Scientist: Our target is a DinB-like domain-containing protein: MNTLLKYIIEELKNIQNGKIWIGSSYTSKLNSIDNSLVFKRPIKDMHSIAEIISHLTLWRNEALLKIKTGTGSKTDDCEENWLTNSKLQDKGWDTIKTEYDNTLTELITLLKEKDDSFLKKEYYDTDFKGNYEYSFLLNGMLQHDIYHLGQLGLIIKYLKQ

The starting design is a 63-residue minibinder: SDDDDDDIIKFAEDLLNNPDKAKKLFKDSDARKKELGGMSGLDAQEFFGAVGMAQDILERRAN

A model of the two together, with the target as the first chain:
């Protein structure tokens, strides 16, 4: 039985590419702005669109590692958590966006192989320094996506003024 | 509308200028509900975005 996993997968897909209960998805927001603006911080202390997307990509790759191996490799003080706009510009937006999109595809592929009993299994969280259920990880991913989606909406409004 | 966009930007800047308010709204769901309920025209998704953004920025400034 994988009813809970199917529900989680559908919510991850909807937040990124679909219709959600509140506001608009990542894809809808990213399509609303000129790609020339993705490396611009609206004010000095705000992250750019590219910085947000790169940050999300890192933590999705960490989640994939936790699902595949039972443990992660990064903590929130790692350099990759917030790559500089200089490094992100060198990488290029098309690459940044493709890597981000690929994390969802890979996550769906891994989770489709599992049933709901997987949600009760544990991984070791290097950042939180403890054992947690995969239900905590996947729910945390949903929460993390929604958290930054609101910030992305604010960043876009600043850039459009 | 463009006027609604100005309201969320003003709210975000108010939080950055009022760290105790920003901290309260980040931690207290009843305070968030009251604040959002007193605002017309704000997108709830962007309201929560502004609260989170202010928390993240204020933490970085404290370092």
């Amino acid at each position: 039985m994988n009813t809970l996993l199917k529900y989680i997968i559908e919510e991850l897909k909807n937040i990124q590419n679909g219709k959600i209960w509140i506001g608009s998805s990542y894809t809808s927001k990213l399509n609303s702005i000129d790609n020339s603006l993705v490396f611009k911080r609206p004010i000095k202390d705000m992250h750019s669109i590219a910085e947000i997307i790169s940050h999300l990509t890192l933590w999705r790759n960490e989640a994939l590692l936790k699902i595949k191996t039972g443990t992660g490799s990064k903590t929130d003080d790692c350099e990759e958590n917030w790559l500089t706009n200089s490094k992100l510009q060198d990488k290029g937006w098309d690459t940044i966006k493709t890597e981000y999109d690929n994390t969802l595809t890979e996550l769906i592929t891994l989770l489709k192989e599992k049933d709901d009993s997987f949600l009760k299994k544990e991984y070791y969280d290097t950042d939180f320094k403890g054992n947690y259920e995969y239900s905590f990880l996947l729910n945390g991913m949903l929460q993390h996506d929604i958290y930054h989606l609101g910030q992305l909406g604010l960043i876009i409004k600043y850039l459009k003024q | 509308s463009d006027d609604d966009d100005d309201d969320i930007i003003k709210f975000a800047e108010d939080l950055l200028n009022n760290p105790d308010k920003a901290k309260k709204l980040f931690k207290d769901s009843d305070a968030r509900k009251k604040e959002l309920g007193g605002m017309s025209g704000l997108d709830a998704q962007e309201f929560f975005g502004a609260v989170g953004m202010a928390q993240d920025i204020l933490e970085r400034r404290a370092n």

Where do they meet?

Colleague: Binder helices 1 and 4 lie against the target's helical stretch from Tyr147 to Tyr158, with binder Met53 resting on target Met46, Gln151, Leu154 and Ile155. Helix 4 also reaches the target loops around Ile22 and Asp45. All structures and binding changes here are computed predictions for each variant, not measurements.

Scientist: Do E46K and R60K, both in helix 4, damage binding?

Colleague: They do; predicted binding suffers badly. Binder Glu46 forms a salt bridge with target Lys157, and binder Arg60 hydrogen-bonds to the backbone of target Asp45. The variant cannot be placed reliably. Lys46 would plausibly repel the target's lysine, though either substitution could contribute.

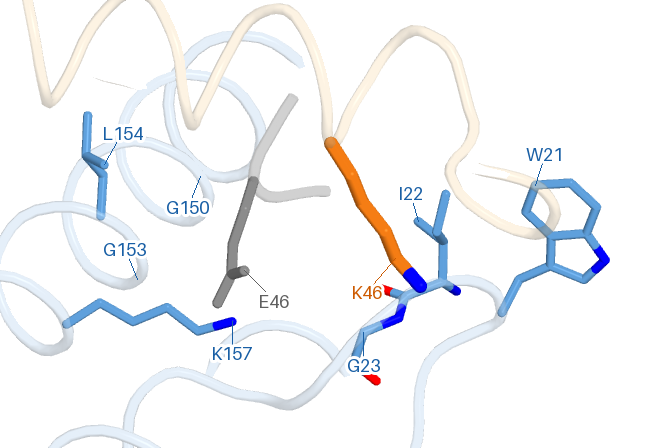
E46K overlaid on the parent's pose, with the old side chain gray, the new one orange and target residues, including Lys157, blue. The close-ups each come from a single predicted structure, whose polar contacts are dashed; a bond that most other predictions lack is treated as absent in the text.

Scientist: Is binding preserved with A12S and L16Y in helix 1?

Colleague: No, it's predicted to fall. Ser12 keeps alanine's contact with target Leu154 and adds a hydrogen bond to Tyr158. Tyr16 lies against target Ile43 and Met46, where leucine only grazes Ile43. Binder Ala44 loses target Ile22, however, so the local gains may come at the expense of the fit elsewhere.

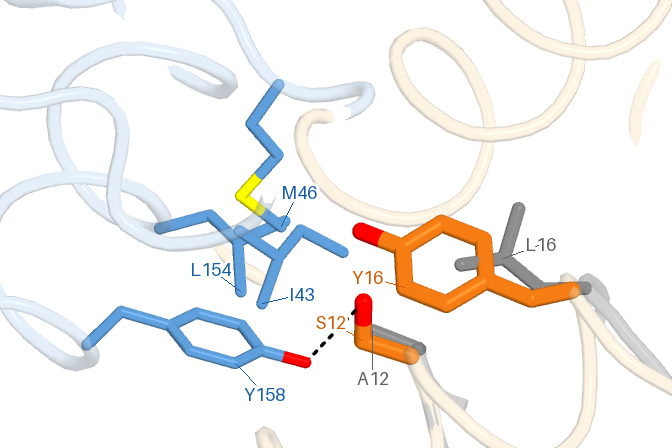
A12S and L16Y with target Ile43, Met46, Leu154 and Tyr158.

Scientist: Would G52S, in helix 4, help or hurt?

Colleague: Help, according to the prediction. Glycine offers a backbone hydrogen bond to target Tyr147, whereas serine packs against that ring and hydrogen-bonds to target Gln151. Binder Phe48 also reaches the tyrosine. A small hydroxyl side chain seems to suit these polar neighbours, and this becomes the parent sequence.

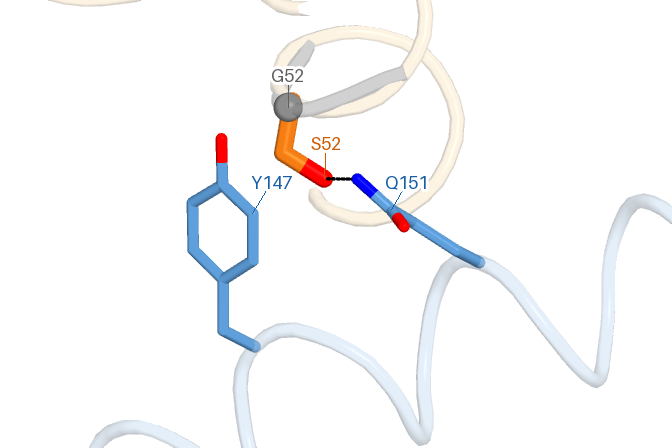
G52S with target Tyr147 and Gln151.

Scientist: If A50L were adopted in the same helix, would it be worth keeping?

Colleague: No, modelled binding declines sharply. Alanine just brushes target Leu154; leucine presses against it, and the binder shifts. Binder Asp5 loses its salt bridge to target Lys157, and binder Ile9 leaves target Tyr158. New contacts form elsewhere, but the original arrangement apparently lacks room for leucine.

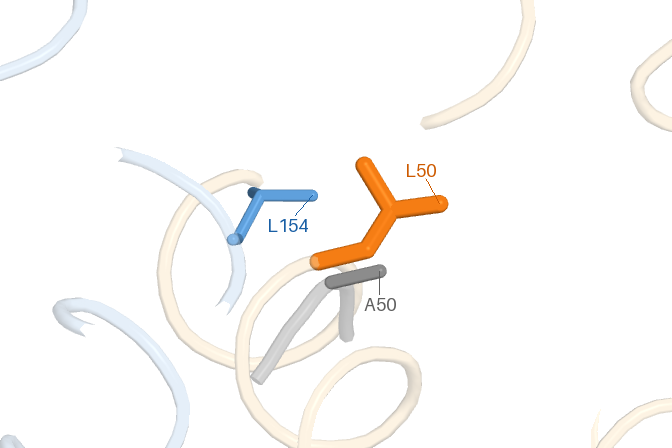
A50L with target Leu154.

Scientist: Assess whether L42V, A44L and E46D together damage binding.

Colleague: They don't; predicted binding improves. In helix 4, Leu44 covers target Trp21 and Ile22, where alanine reaches only Ile22, and Asp46 retains the salt bridge to target Lys157. Binder loop position 42 has no lasting contact either way. The wider hydrophobic coverage may explain the gain, despite binder Gln45 and Phe48 each losing a contact, but no substitution is isolated. All three enter the parent sequence.

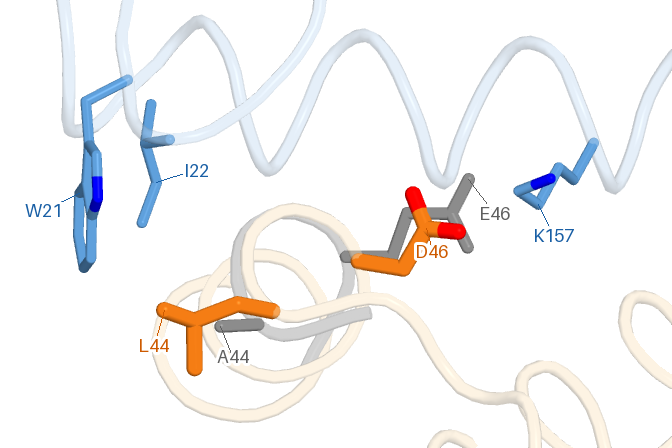
E46D and A44L with target Trp21, Ile22 and Lys157.

Scientist: Does binding hold up with L16K, F26Y and D56E?

Colleague: No, it's predicted to be much reduced. Lys16 gains packing against target Ile43, but Tyr26 in helix 2 largely gives up phenylalanine's contact with target Tyr147. Glu56 in helix 4 keeps aspartate's hydrogen bonds to target Tyr147 and Gln151, while binder Ile57 loses target Met46. Looser packing may contribute, though the blame cannot be divided from this design alone.

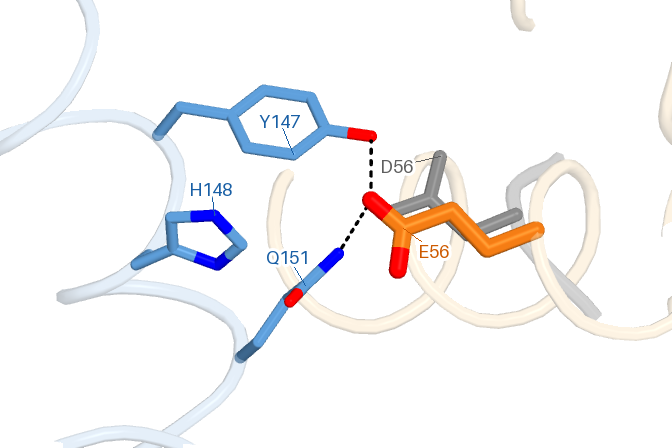
D56E with target Tyr147, His148 and Gln151.

Scientist: Would A12N help or hurt the interaction?

Colleague: It's expected to hurt. Asparagine still touches target Leu154 and adds a hydrogen bond to Tyr158, as serine does. Both designs with a polar residue here fare worse, which suggests that the new bond doesn't repay the cost of stripping water from a polar group beside leucine.

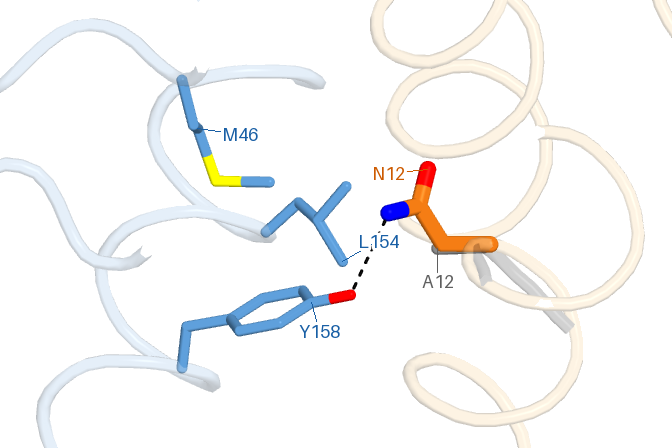
A12N with target Met46, Leu154 and Tyr158.

Scientist: Would I9E and Q45D be worth adopting?

Colleague: No, computed binding drops steeply. Glu9 in helix 1 keeps isoleucine's contacts with target Tyr158 and Gln161, adding a hydrogen bond to the latter. In helix 4, Gln45 lies on target Ile22 and Gly23 and hydrogen-bonds to Lys29 and the Ser24 backbone. Aspartate gains a salt bridge to Lys29 but loses Gly23 and Ser24. It may be too short for that loop, and a charge at binder position 9 may also be costly.

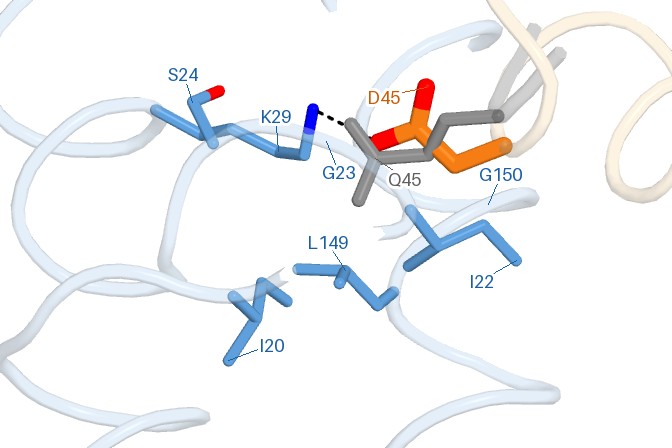
Q45D with target residues including Ile22, Gly23, Ser24 and Lys29.

Scientist: Does D56E on its own damage binding?

Colleague: It does; predicted binding suffers, though less than when L16K and F26Y accompany it. Glutamate keeps the hydrogen bonds to target Tyr147 and Gln151, but binder Ser52 loses a backbone hydrogen bond to that glutamine. Perhaps the longer side chain fits awkwardly between the same partners.

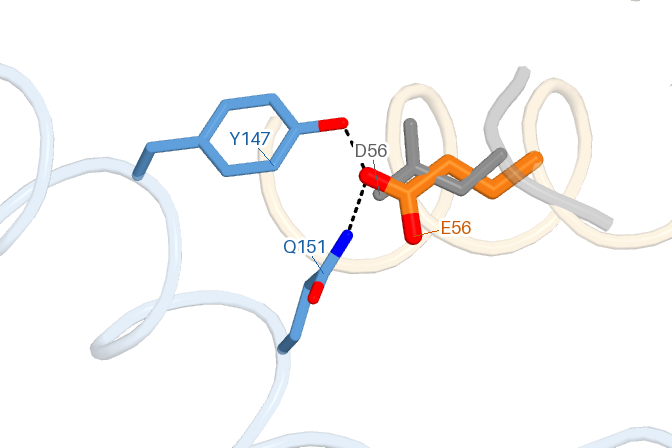
D56E with target Tyr147 and Gln151.

Scientist: Is binding preserved in the variant with G49N and D56R?

Colleague: No, it's greatly reduced in the prediction, and no trustworthy bound arrangement emerges. In the parent sequence, Gly49 of helix 4 skims target Gly150, Gln151 and Leu154, so asparagine may crowd that surface. Arginine, long and positive, is unlikely to reproduce aspartate's bonds to target Tyr147 and Gln151. Either could be responsible.

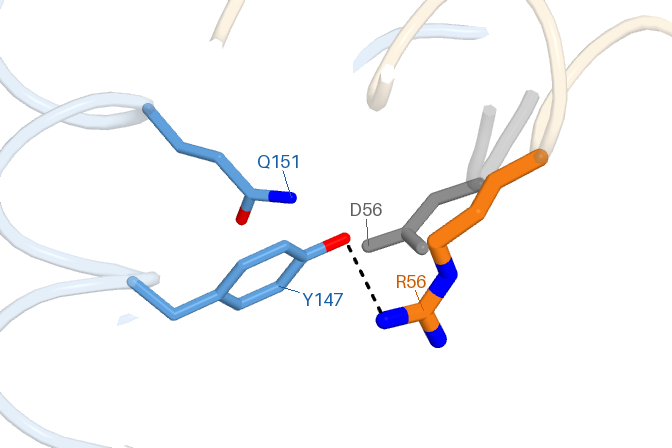
D56R with target Tyr147 and Gln151.

Scientist: Would D46Q, I57V and R60K, all in helix 4, help or hurt?

Colleague: Hurt, as modelled. Neutral Gln46 gives up the salt bridge to target Lys157. The smaller Val57 keeps target Asp45 but no longer reaches Met46. Lys60 lacks arginine's hydrogen bond to the target Asp45 backbone and only grazes His47. Each removes an interaction, so the cost may be shared.

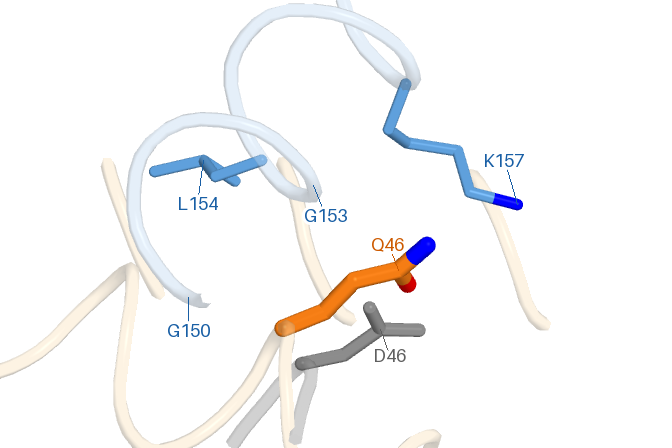
D46Q with target Gly150, Gly153, Leu154 and Lys157.

Scientist: Would K27F, in helix 2, be worth keeping?

Colleague: Not especially; predicted binding barely changes, and the parent sequence stays. Neither side chain engages the target consistently. Binder Ser52's backbone bond to target Gln151 disappears here too, so its loss alone probably doesn't explain the D56E result.

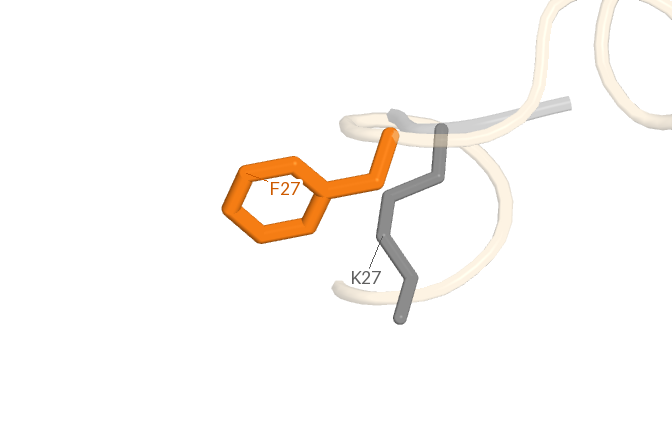
K27F, with no target residue near enough to draw.

Scientist: Assess whether L44E and I57E damage binding.

Colleague: They do; modelled binding suffers severely. Glu44 keeps target Ile22 but loses Trp21. Glu57 loses target Met46 and brings a negative charge close to target Asp45, whose backbone bond to binder Arg60 also goes. Lost hydrophobic packing and charge repulsion are both likely causes.

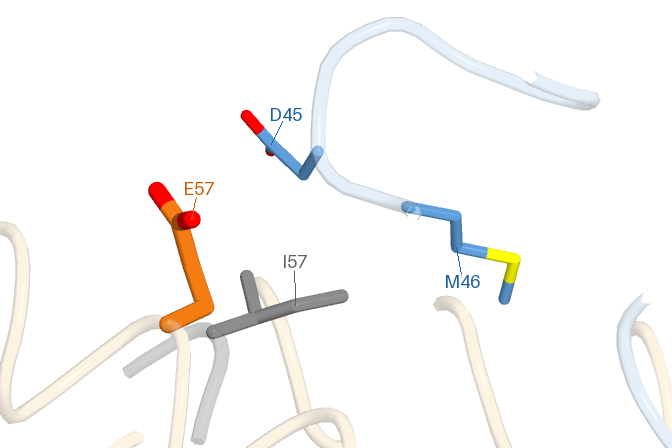
I57E with target Asp45 and Met46.

Scientist: Is binding preserved with A12I, Q45V and A50S?

Colleague: No, it's predicted to be far weaker, with the binder's position too uncertain to read contacts from. Valine's side chain cannot make glutamine's hydrogen bonds to target Ser24 and Lys29. Ile12 adds bulk and Ser50 adds polarity where the alanines face target Leu154. Any of these could matter.

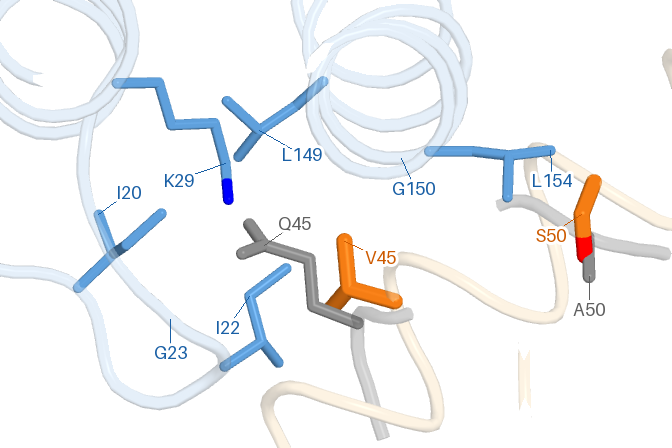
Q45V and A50S with target residues including Ile22, Gly23, Lys29 and Leu154.

Scientist: Would I8V and L58H help or hurt?

Colleague: They're predicted to help, and both join the parent sequence. In helix 1, Ile8 only brushes target Leu154 and Lys157, whereas valine settles against Lys157. Position 58 in helix 4 has no persistent target contact as leucine or histidine. The smaller valine may let helix 1 sit better, but the contacts don't establish which substitution is responsible.

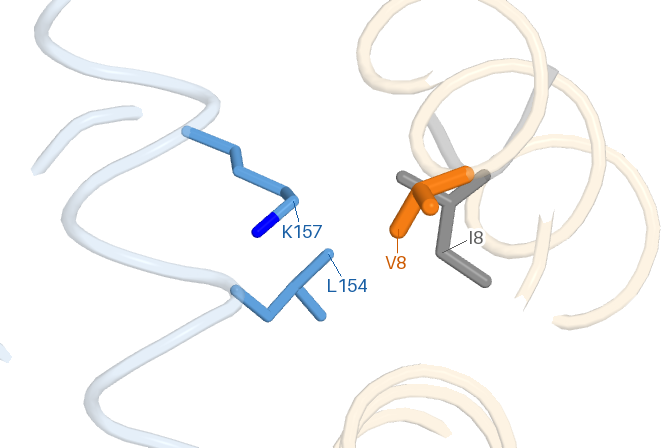
I8V with target Leu154 and Lys157.

Scientist: If D5E and G49A were adopted, would they be worth keeping?

Colleague: No, expected binding declines. In helix 1, Glu5 loses aspartate's packing and salt bridge with target Lys157 despite having the same charge. Ala49 presses on target Gly150, which glycine merely skims, and binder Gln45 moves onto Gly150 and away from target Gly23 and Ser24. Either the lost salt bridge or the added methyl could account for it.

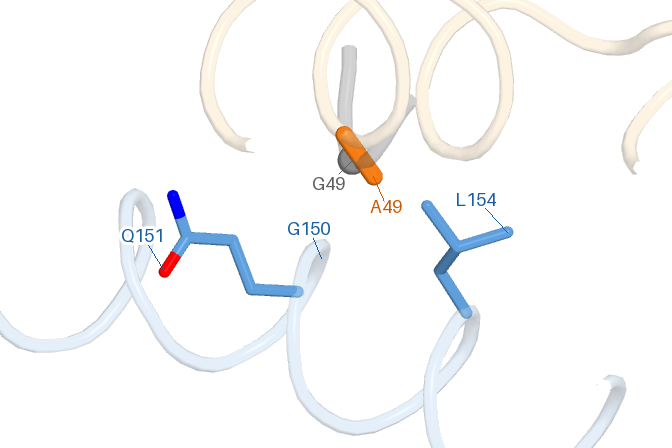
G49A with target Gly150, Gln151 and Leu154.

Scientist: Which design comes out best overall?

Colleague: The one carrying I8V, L42V, A44L, E46D, G52S and L58H. Its predicted binding is far better than the starting design's, and its interface is modelled with confidence: SDDDDDDVIKFAEDLLNNPDKAKKLFKDSDARKKELGGMSGVDLQDFFGAVSMAQDIHERRAN

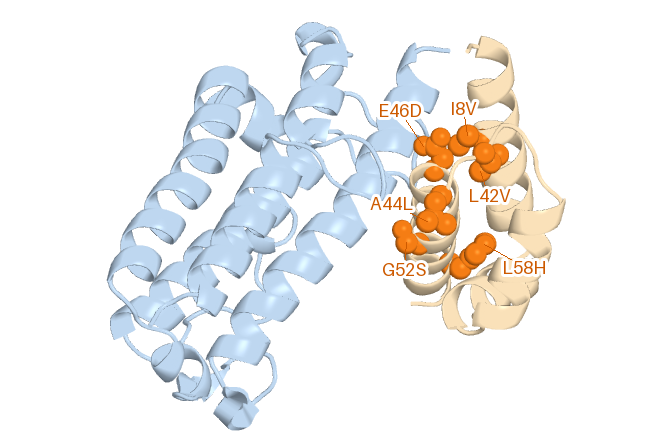
The whole final complex, with the target pale blue, the binder pale orange and side chains that differ from the start as orange spheres.

Scientist: So what does this target want from a binder?

Colleague: The predictions favor a nonpolar centre, with binder Ile9, Ala12 and Met53 covering the patch around target Leu154 and Tyr158. On the flanks, they favor hydrophobic Leu44 against target Trp21 and Ile22, and Ile57 against target Met46. Met53 is never varied, so its role is inferred from contacts, as are those of binder Glu13 and Arg61, which pair with target Tyr158 and Asp45 respectively.

For polar contacts, length seems to matter alongside charge. The favored binder has short acids at 5 and 46 for target Lys157, and Ser52 and Asp56 for target Tyr147 and Gln151, with Phe26 against the tyrosine. Its Gln45 and Arg60 reach the backbones of the target's loops.

The predictions argue against bulk at binder position 50, a polar residue at 12 and a longer acid at 56. Less certainly, since these come in combinations, they disfavor replacing binder Gly49 or putting like charges beside target Lys157 or Asp45. An added contact appears useful only when the surrounding fit can accommodate it.